The target was a cytosine methyltransferase from Flavobacteriaceae, possibly a single domain of it: MKKKNLITSRRELRQNLTPAEAQLWKYIQKKQLAGRKFRRQHQIENYIVDFYCAKEKIIIELDGEIHFNTVNREQDYLRDKHLMKLGYKVLRFENKQVFEDLKQILNEIESNFKNV

The starting design was a 67-residue minibinder: QNFSSPEEMFEYFLRESKKIIEGIKGDEDARNIAQQAYDWIEEAKEKGDVTYAFILYKFIYENFANQ

In silico complex, binder last:
């Protein structure tokens, strides 16, 4: 099978990815983060999450700048609480962190892996 | 020095990013991602965040220059 990297995965980038999603994907695709497979834009019930790792039941969400809109914050909180009741671990990062703190984000994701 | 003010830095990042985006041919999804990053540079400029604007410019350059 021909190996694909971020550059050869332009078709996946064409699916309405944000710059932050494209950037993080470069470093978690192809099982390169501790051997875990991540999927992009995965459906869980009526939610579509940015990234999902089935082995660890980890969901990753990349959000724009934290909004002062109280309704959006409450909706995110309720969604996260529901997903946690279903057994998922939800990790939420700001888009800016992906560019400024990428190594720290990768370390935090990996620190939540239970199946060493 | 290469710039006399943060304003000159932002204008350089935006101008060079725009050239790169305009050079993207036949790949509308790549252009869309690059354009979103350009818009984020404009937001960083509005906030005076030169460091973030530079990082976003580098993202555009590294992934889309010479496309």
């Amino acid at each position: 099978m021909k190996k694909k990297n971020l550059i050869t995965s332009r078709r996946e980038l064409r699916q309405n990815l944000t710059p932050a999603e494209a950037q993080l994907w470069k470093y978690i695709q192809k099982k390169q983060l501790a051997g875990r497979k991540f999927r992009r834009q995965h459906q869980i019930e009526n939610y579509i999450v940015d990234f999902y790792c089935a082995k660890e039941k980890i969901i990753i969400e990349l959000d724009g700048e934290i909004h002062f809109n109280t309704v959006n914050r409450e909706q995110d909180y309720l969604r996260d609480k529901h997903l946690m009741k279903l057994g998922y671990k939800v990790l939420r990062f700001e888009n800016k962190q992906v560019f400024e703190d990428l190594k720290q984000i990768l370390n935090e994701i990996e620190s939540n892996f239970k199946n060493v | 020095q290469n710039f006399s003010s943060p304003e000159e830095m932002f204008e350089y990042f935006l101008r060079e990013s725009k050239k790169i985006i305009e050079g993207i041919k036949g790949d509308e999804d790549a252009r869309n991602i690059a354009q979103q990053a350009y818009d984020w540079i404009e937001e960083a400029k509005e906030k005076g965040d030169v460091t973030y604007a530079f990082i976003l410019y580098k993202f555009i350059y590294e992934n889309f220059a010479n496309q």

The site joined target residues around Pro19 with a helical patch carrying Lys96, Phe99 and Glu100, plus Glu65 in a loop. Binder helices 2 and 3 covered it, with the binder's Trp40 reaching both target Pro19 and Phe99. All structures and binding outcomes here were computed predictions, not measurements. Each mutant of the binder was compared with the parent sequence, the best design at that point.

The first mutant was Tyr52Ser + Leu56Glu + Gln67Arg. On helix 3, Tyr52 had rested against target Lys96, Phe99 and Glu100, and Leu56 against Phe99; terminal Gln67 had no regular partner. The edits were expected to reduce affinity greatly. No reliable binding arrangement emerged, plausibly because target Phe99 was offered polar groups in place of nonpolar cover.

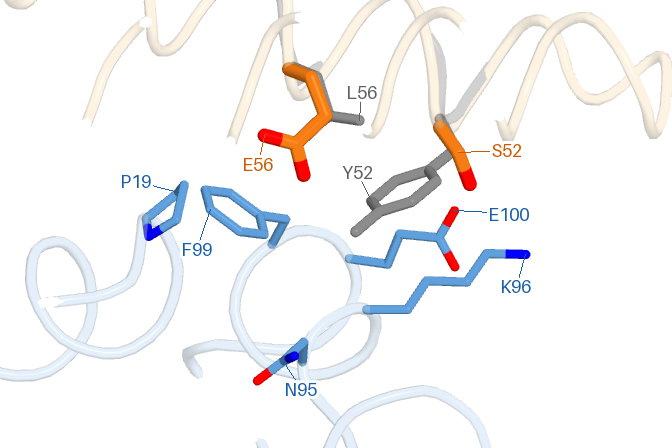
Tyr52Ser + Leu56Glu overlaid on the parent pose, with old side chains gray, new ones orange, and target residues including Lys96, Phe99 and Glu100 blue. Each close-up shows one of several predicted models, with close polar atoms joined by dashes; the text counts only contacts that most of the models share.

Gln36Glu + Lys47Glu altered helix 2, where Gln36 had touched target Pro19 and hydrogen-bonded to the target's Leu17 backbone, and Lys47 had formed a salt bridge with target Glu65. This was expected to hurt badly. Placement became uncertain, perhaps because glutamate cannot donate a hydrogen bond as glutamine does, and at 47 would repel target Glu65.

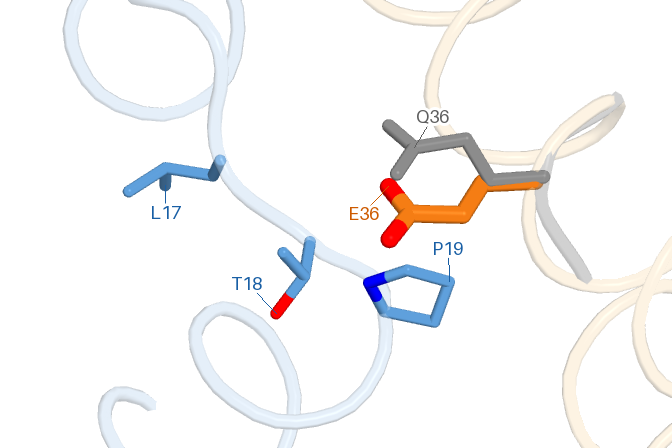
Gln36Glu overlaid on the parent pose, beside target Leu17 and Pro19.

Tyr52Phe + Ile55Trp + Phe59Tyr changed helix 3 residues surrounding target Phe99; Phe59 had also met target Pro19 and Gln23. Affinity was expected to stay about the same, and the parent sequence was retained. All the new rings still touched target Phe99, suggesting that this face tolerated aromatic exchanges.

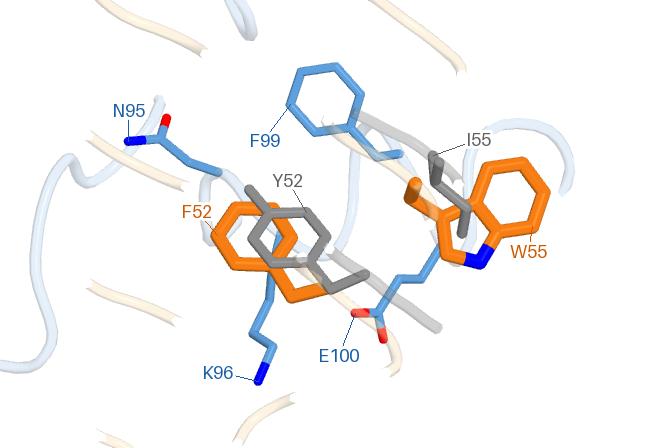
Tyr52Phe + Ile55Trp near target Lys96, Phe99 and Glu100.

In Asp29Phe + Tyr52Val + Gln67Asn, only Tyr52 had been firmly engaged, at the target's Phe99 patch; Asp29 on helix 2 had grazed target Gln15. The mutant was expected to reduce affinity. Its position was unresolved, and valine was probably too short to replace the ring.

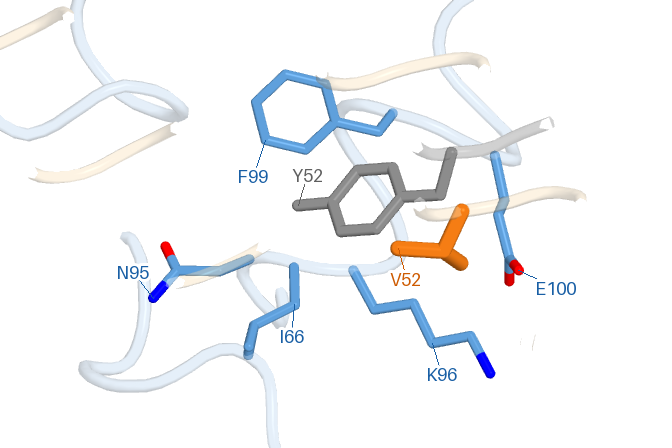
Tyr52Val near target Lys96, Phe99 and Glu100.

Asp27Gln + Tyr52Lys replaced a loop residue without stable contacts and the tyrosine lying against target Lys96 and Phe99. A large reduction in affinity was expected. No convincing complex formed, possibly because lysine removed the ring and brought positive charge toward target Lys96.

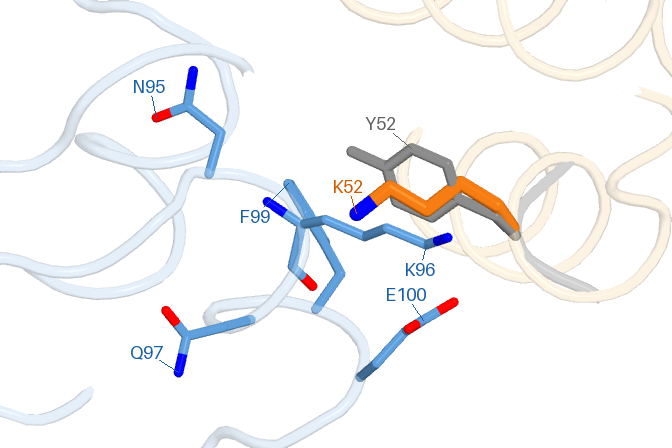
Tyr52Lys overlaid on the parent pose, near target Lys96 and Phe99.

Asp29Thr + Thr51Lys came next. Asp29 had brushed target Gln15, while Thr51 on helix 3 had no consistent partner. The pair was expected to enhance affinity and entered the parent sequence. Neither new residue touched the target steadily, so the contacts did not explain the gain.

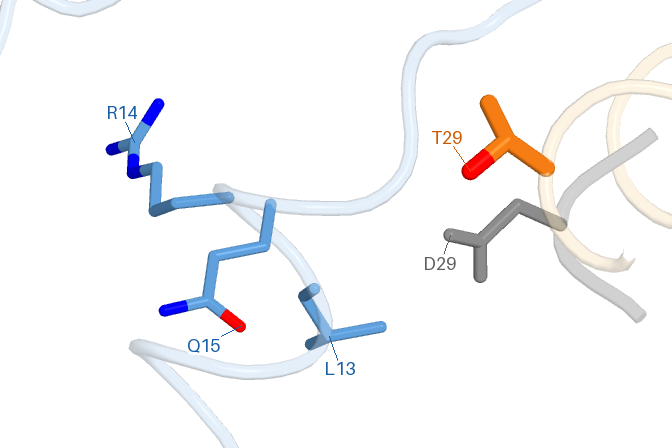
Asp29Thr near target Arg14 and Gln15.

Ala37Arg + Phe59Ile changed residues that met target Pro19 from helices 2 and 3, respectively. Together they were expected to hurt severely. The binder found no dependable position; arginine may have crowded the proline, while isoleucine lacked the broad face of a ring.

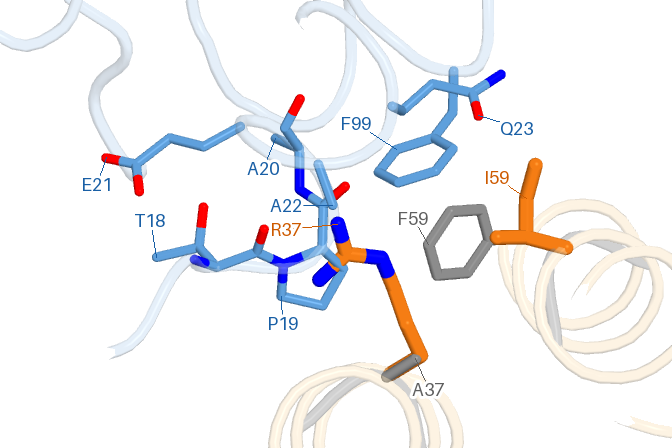
Ala37Arg + Phe59Ile overlaid on the parent pose, around target Pro19, Gln23 and Phe99.

Tyr52Val + Phe59Leu exchanged the rings that linked target Phe99 to target Lys96 on one side and to Pro19 and Gln23 on the other. Predicted affinity fell sharply. The complex was poorly defined, suggesting that hydrophobicity alone could not replace aromatic shape.

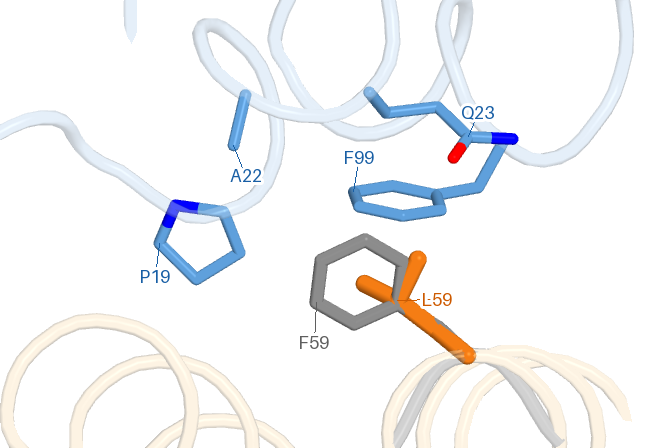
Phe59Leu overlaid on the parent pose, near target Pro19, Gln23 and Phe99.

In Leu56Tyr + Phe59Leu, both old residues had leaned on target Phe99. The combination was expected to hurt greatly, and no trustworthy arrangement appeared. A ring at 56 apparently could not compensate for one removed at 59, and may itself have been too bulky.

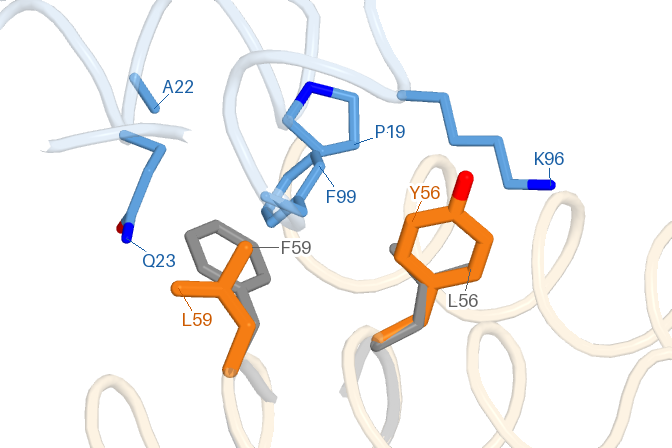
Leu56Tyr + Phe59Leu overlaid on the parent pose, near target Pro19 and Phe99.

Gly26Asp + Phe54Tyr + Ile55His altered a loop and helix 3. Only Ile55 had held a steady contact, with target Phe99. These edits were expected to help and were carried forward. His55 kept that contact, and binder Lys51 now lay against target Glu100. A polar ring may have suited this border between nonpolar and charged surface, though no edit could be credited alone.

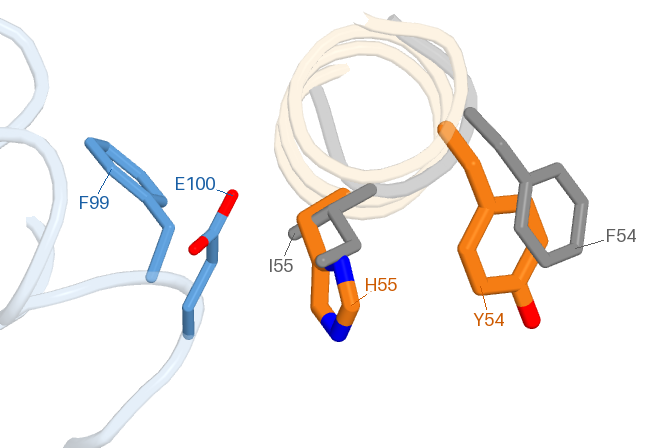
Phe54Tyr + Ile55His near target Phe99 and Glu100.

Gln1Pro + Asp27Asn changed loop residues that had no lasting target contacts. The mutant was expected to enhance affinity and became the parent sequence. The replacements made no lasting contacts either, leaving the benefit unexplained.

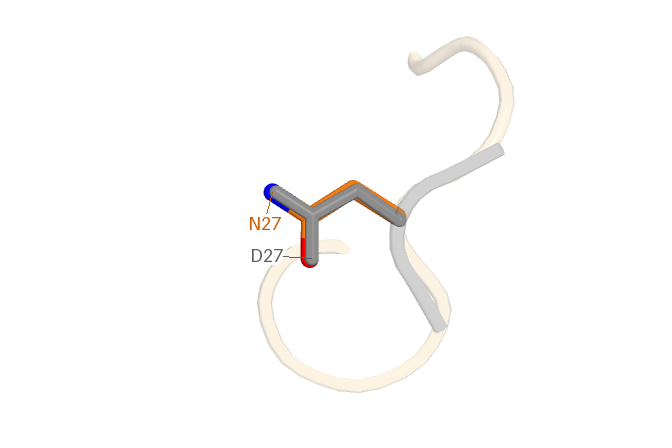
Asp27Asn, with no target residue close enough to draw.

Gln36Glu + Leu56Val replaced the amide bonded to the target's Leu17 backbone and the leucine against target Phe99. This was expected to reduce affinity substantially. Glu36 still touched target Pro19 and Val56 still reached target Phe99, but the hydrogen bond was gone. Its loss was a likely cause, although the shorter valine could have contributed.

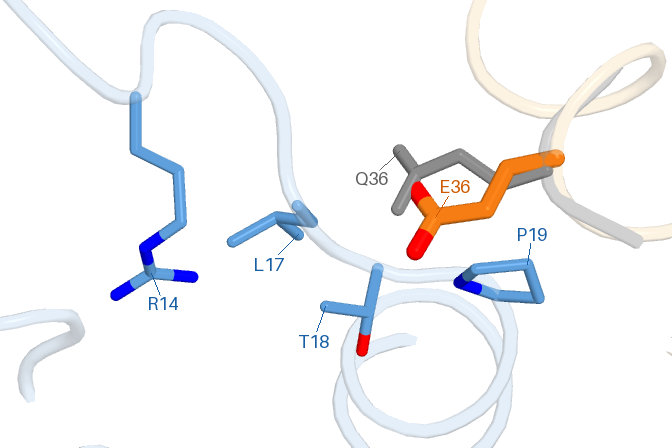
Gln36Glu beside target Leu17, Thr18 and Pro19.

Asn32Val + Tyr52Ile + Phe59Leu altered a helix 2 residue skimming target Asn16 and the rings flanking target Phe99. The edits were expected to hurt heavily. The binder could not be placed with confidence, again consistent with a need for aromatic surface.

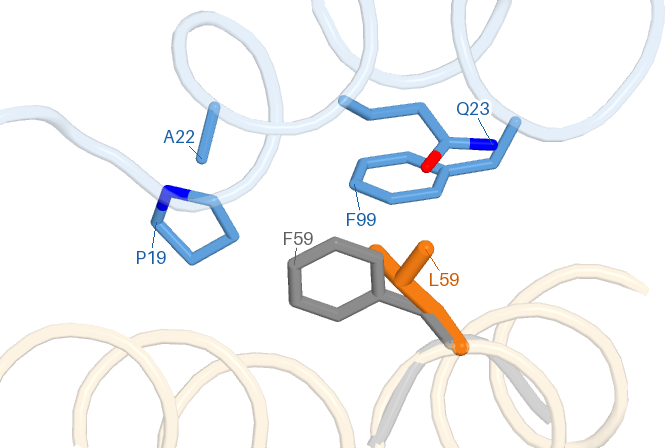
Phe59Leu overlaid on the parent pose, beside target Pro19, Gln23 and Phe99.

His55Ile + Leu56Phe changed neighbors of target Phe99. In this parent sequence, His55 also hydrogen-bonded to that residue's backbone and touched target Glu100. A steep reduction in affinity was expected. Both replacements met target Phe99, but the backbone bond vanished and the binder shifted. Trp40 left target Thr18 and Ala20, and Lys47 left target Glu65. New bonds from binder Lys51 and Tyr52 to target Glu100 apparently did not compensate.

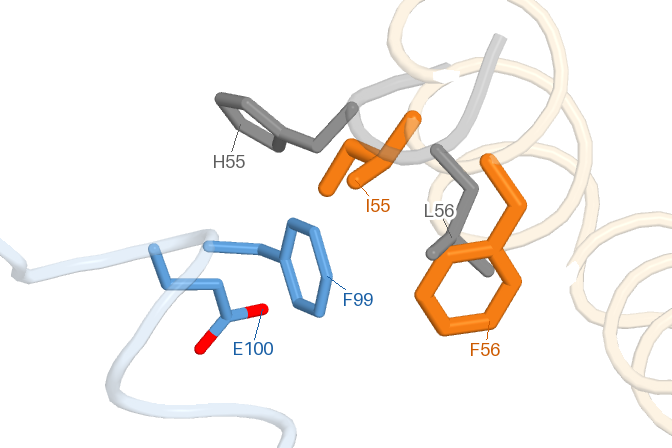
His55Ile + Leu56Phe near target Phe99 and Glu100.

Ile33Met + Ala37Ser + Glu43Lys lay along helix 2. Ile33 had contacted target Leu17, Pro19 and Ala22, Ala37 had met target Pro19, and Glu43 had sat near the similarly charged target Glu65. The mutant was expected to hurt greatly. Met33 kept its partners, Ser37 scarcely reached the proline, and Lys43 gained no stable contact. A hydroxyl in a snug nonpolar spot may have been costly, but was not tested alone.

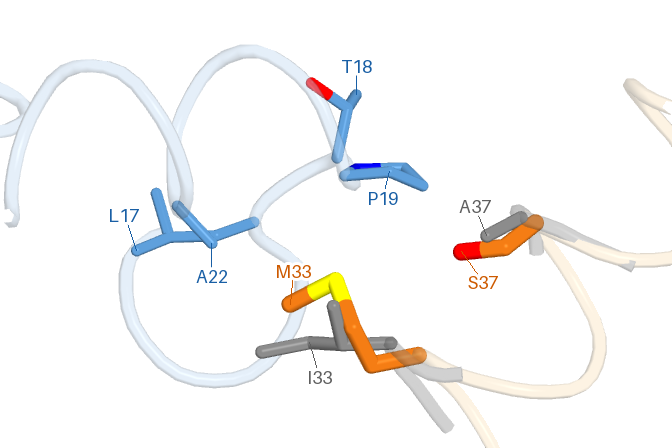
Ile33Met + Ala37Ser near target Leu17, Pro19 and Ala22.

Asn32Asp + Leu56Phe + Phe59Ile changed a glancing contact with target Asn16 and side chains covering target Phe99. It was expected to reduce affinity drastically. No clear binding position remained, again suggesting that a ring could not simply move from 59 to 56.

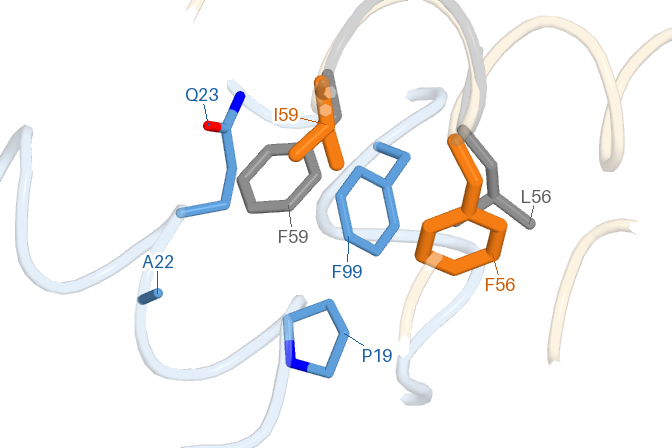
Leu56Phe + Phe59Ile overlaid on the parent pose, near target Pro19 and Phe99.

In Asn32His + Ile33Val + Lys47Arg, the old residues had respectively grazed target Asn16, covered target Leu17, Pro19 and Ala22, and paired with target Glu65. The edits were expected to hurt. His32 only brushed target Leu17, Val33 lost target Ala22, and Arg47 formed no salt bridge. Side-chain reach and geometry seemed to matter even when chemistry was conserved.

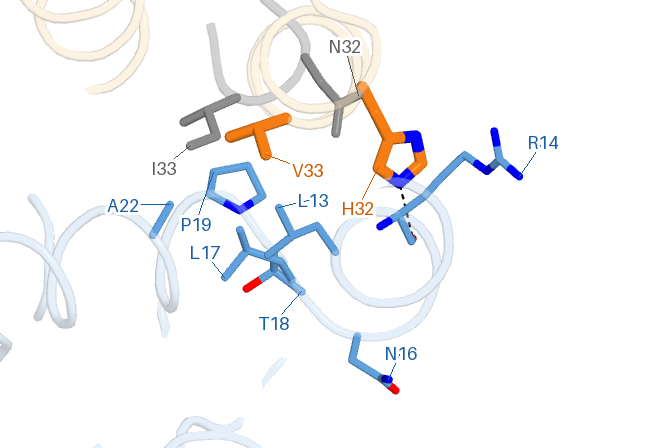
Asn32His + Ile33Val near target Asn16, Leu17, Pro19 and Ala22.

Ile33Ala + Lys47Pro replaced the isoleucine beside target Pro19 and the lysine paired with target Glu65. Affinity was expected to drop steeply, and the complex was left uncertain. Alanine probably gave up nonpolar contact, while proline removed the charge and may have distorted helix 2.

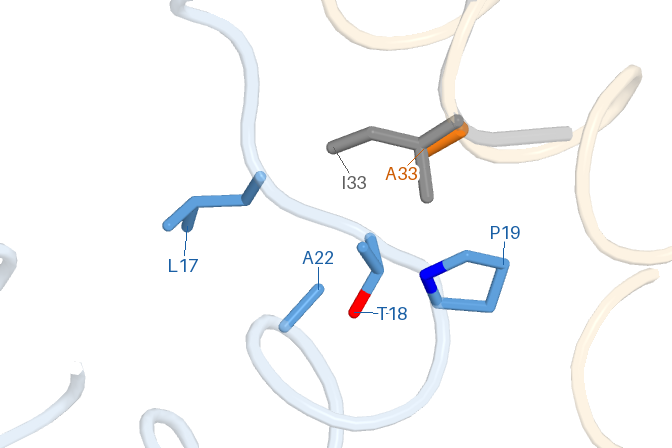
Ile33Ala overlaid on the parent pose, near target Leu17, Pro19 and Ala22.

Lys47Leu + Phe59Tyr altered the partner of target Glu65 and the ring against target Pro19, Gln23 and Phe99. The pair was expected to reduce affinity. Tyr59 kept those contacts, but Leu47 had no steady partner and binder Ile33 lost target Leu17. Since Tyr59 had been tolerated in another combination, the missing salt bridge was the likelier cause.

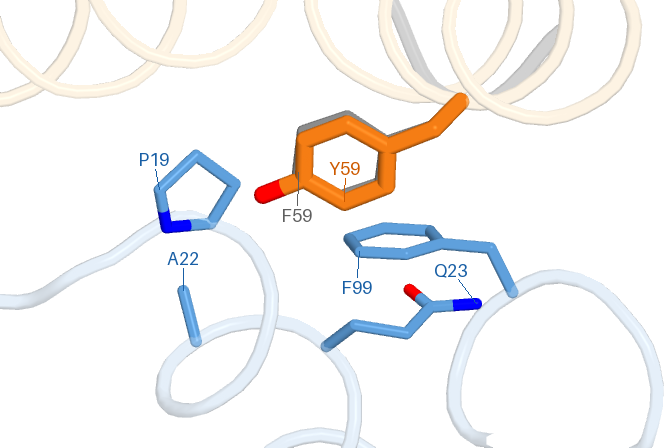
Phe59Tyr near target Pro19, Gln23 and Phe99.

The best design carried Gln1Pro + Gly26Asp + Asp27Asn + Asp29Thr + Thr51Lys + Phe54Tyr + Ile55His, together expected to enhance affinity greatly over the start, and its interface was confidently predicted: PNFSSPEEMFEYFLRESKKIIEGIKDNETARNIAQQAYDWIEEAKEKGDVKYAYHLYKFIYENFANQ

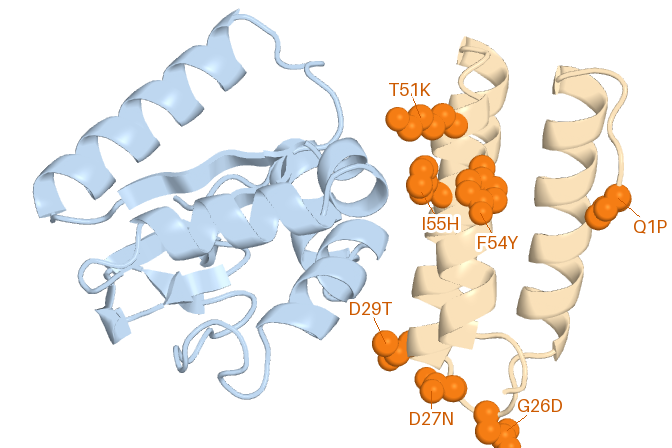
The final complex, with the target pale blue, the binder pale orange, and side chains differing from the start as orange spheres.

The predictions favored a closely fitted nonpolar surface over target Pro19 and Phe99. On the binder, that meant isoleucine at 33, a small alanine at 37, leucine at 56, and aromatic rings at 52 and 59, around Trp40, which was never varied. At the rim, they favored Gln36 and His55 for hydrogen bonds to the target backbone, and Lys47 for the salt bridge to target Glu65. Binder Asp49 and Asn63 paired with target Lys96 and Lys26, respectively, but went untested.

The gains came from mutants that preserved this core and edited its margins or positions outside the interface. The combinations to avoid were those that removed a ring at 52 or 59, resized or charged 56, enlarged 37, shortened 33, made 36 acidic, or replaced Lys47. Because edits always came in groups, each single-position preference remained an inference.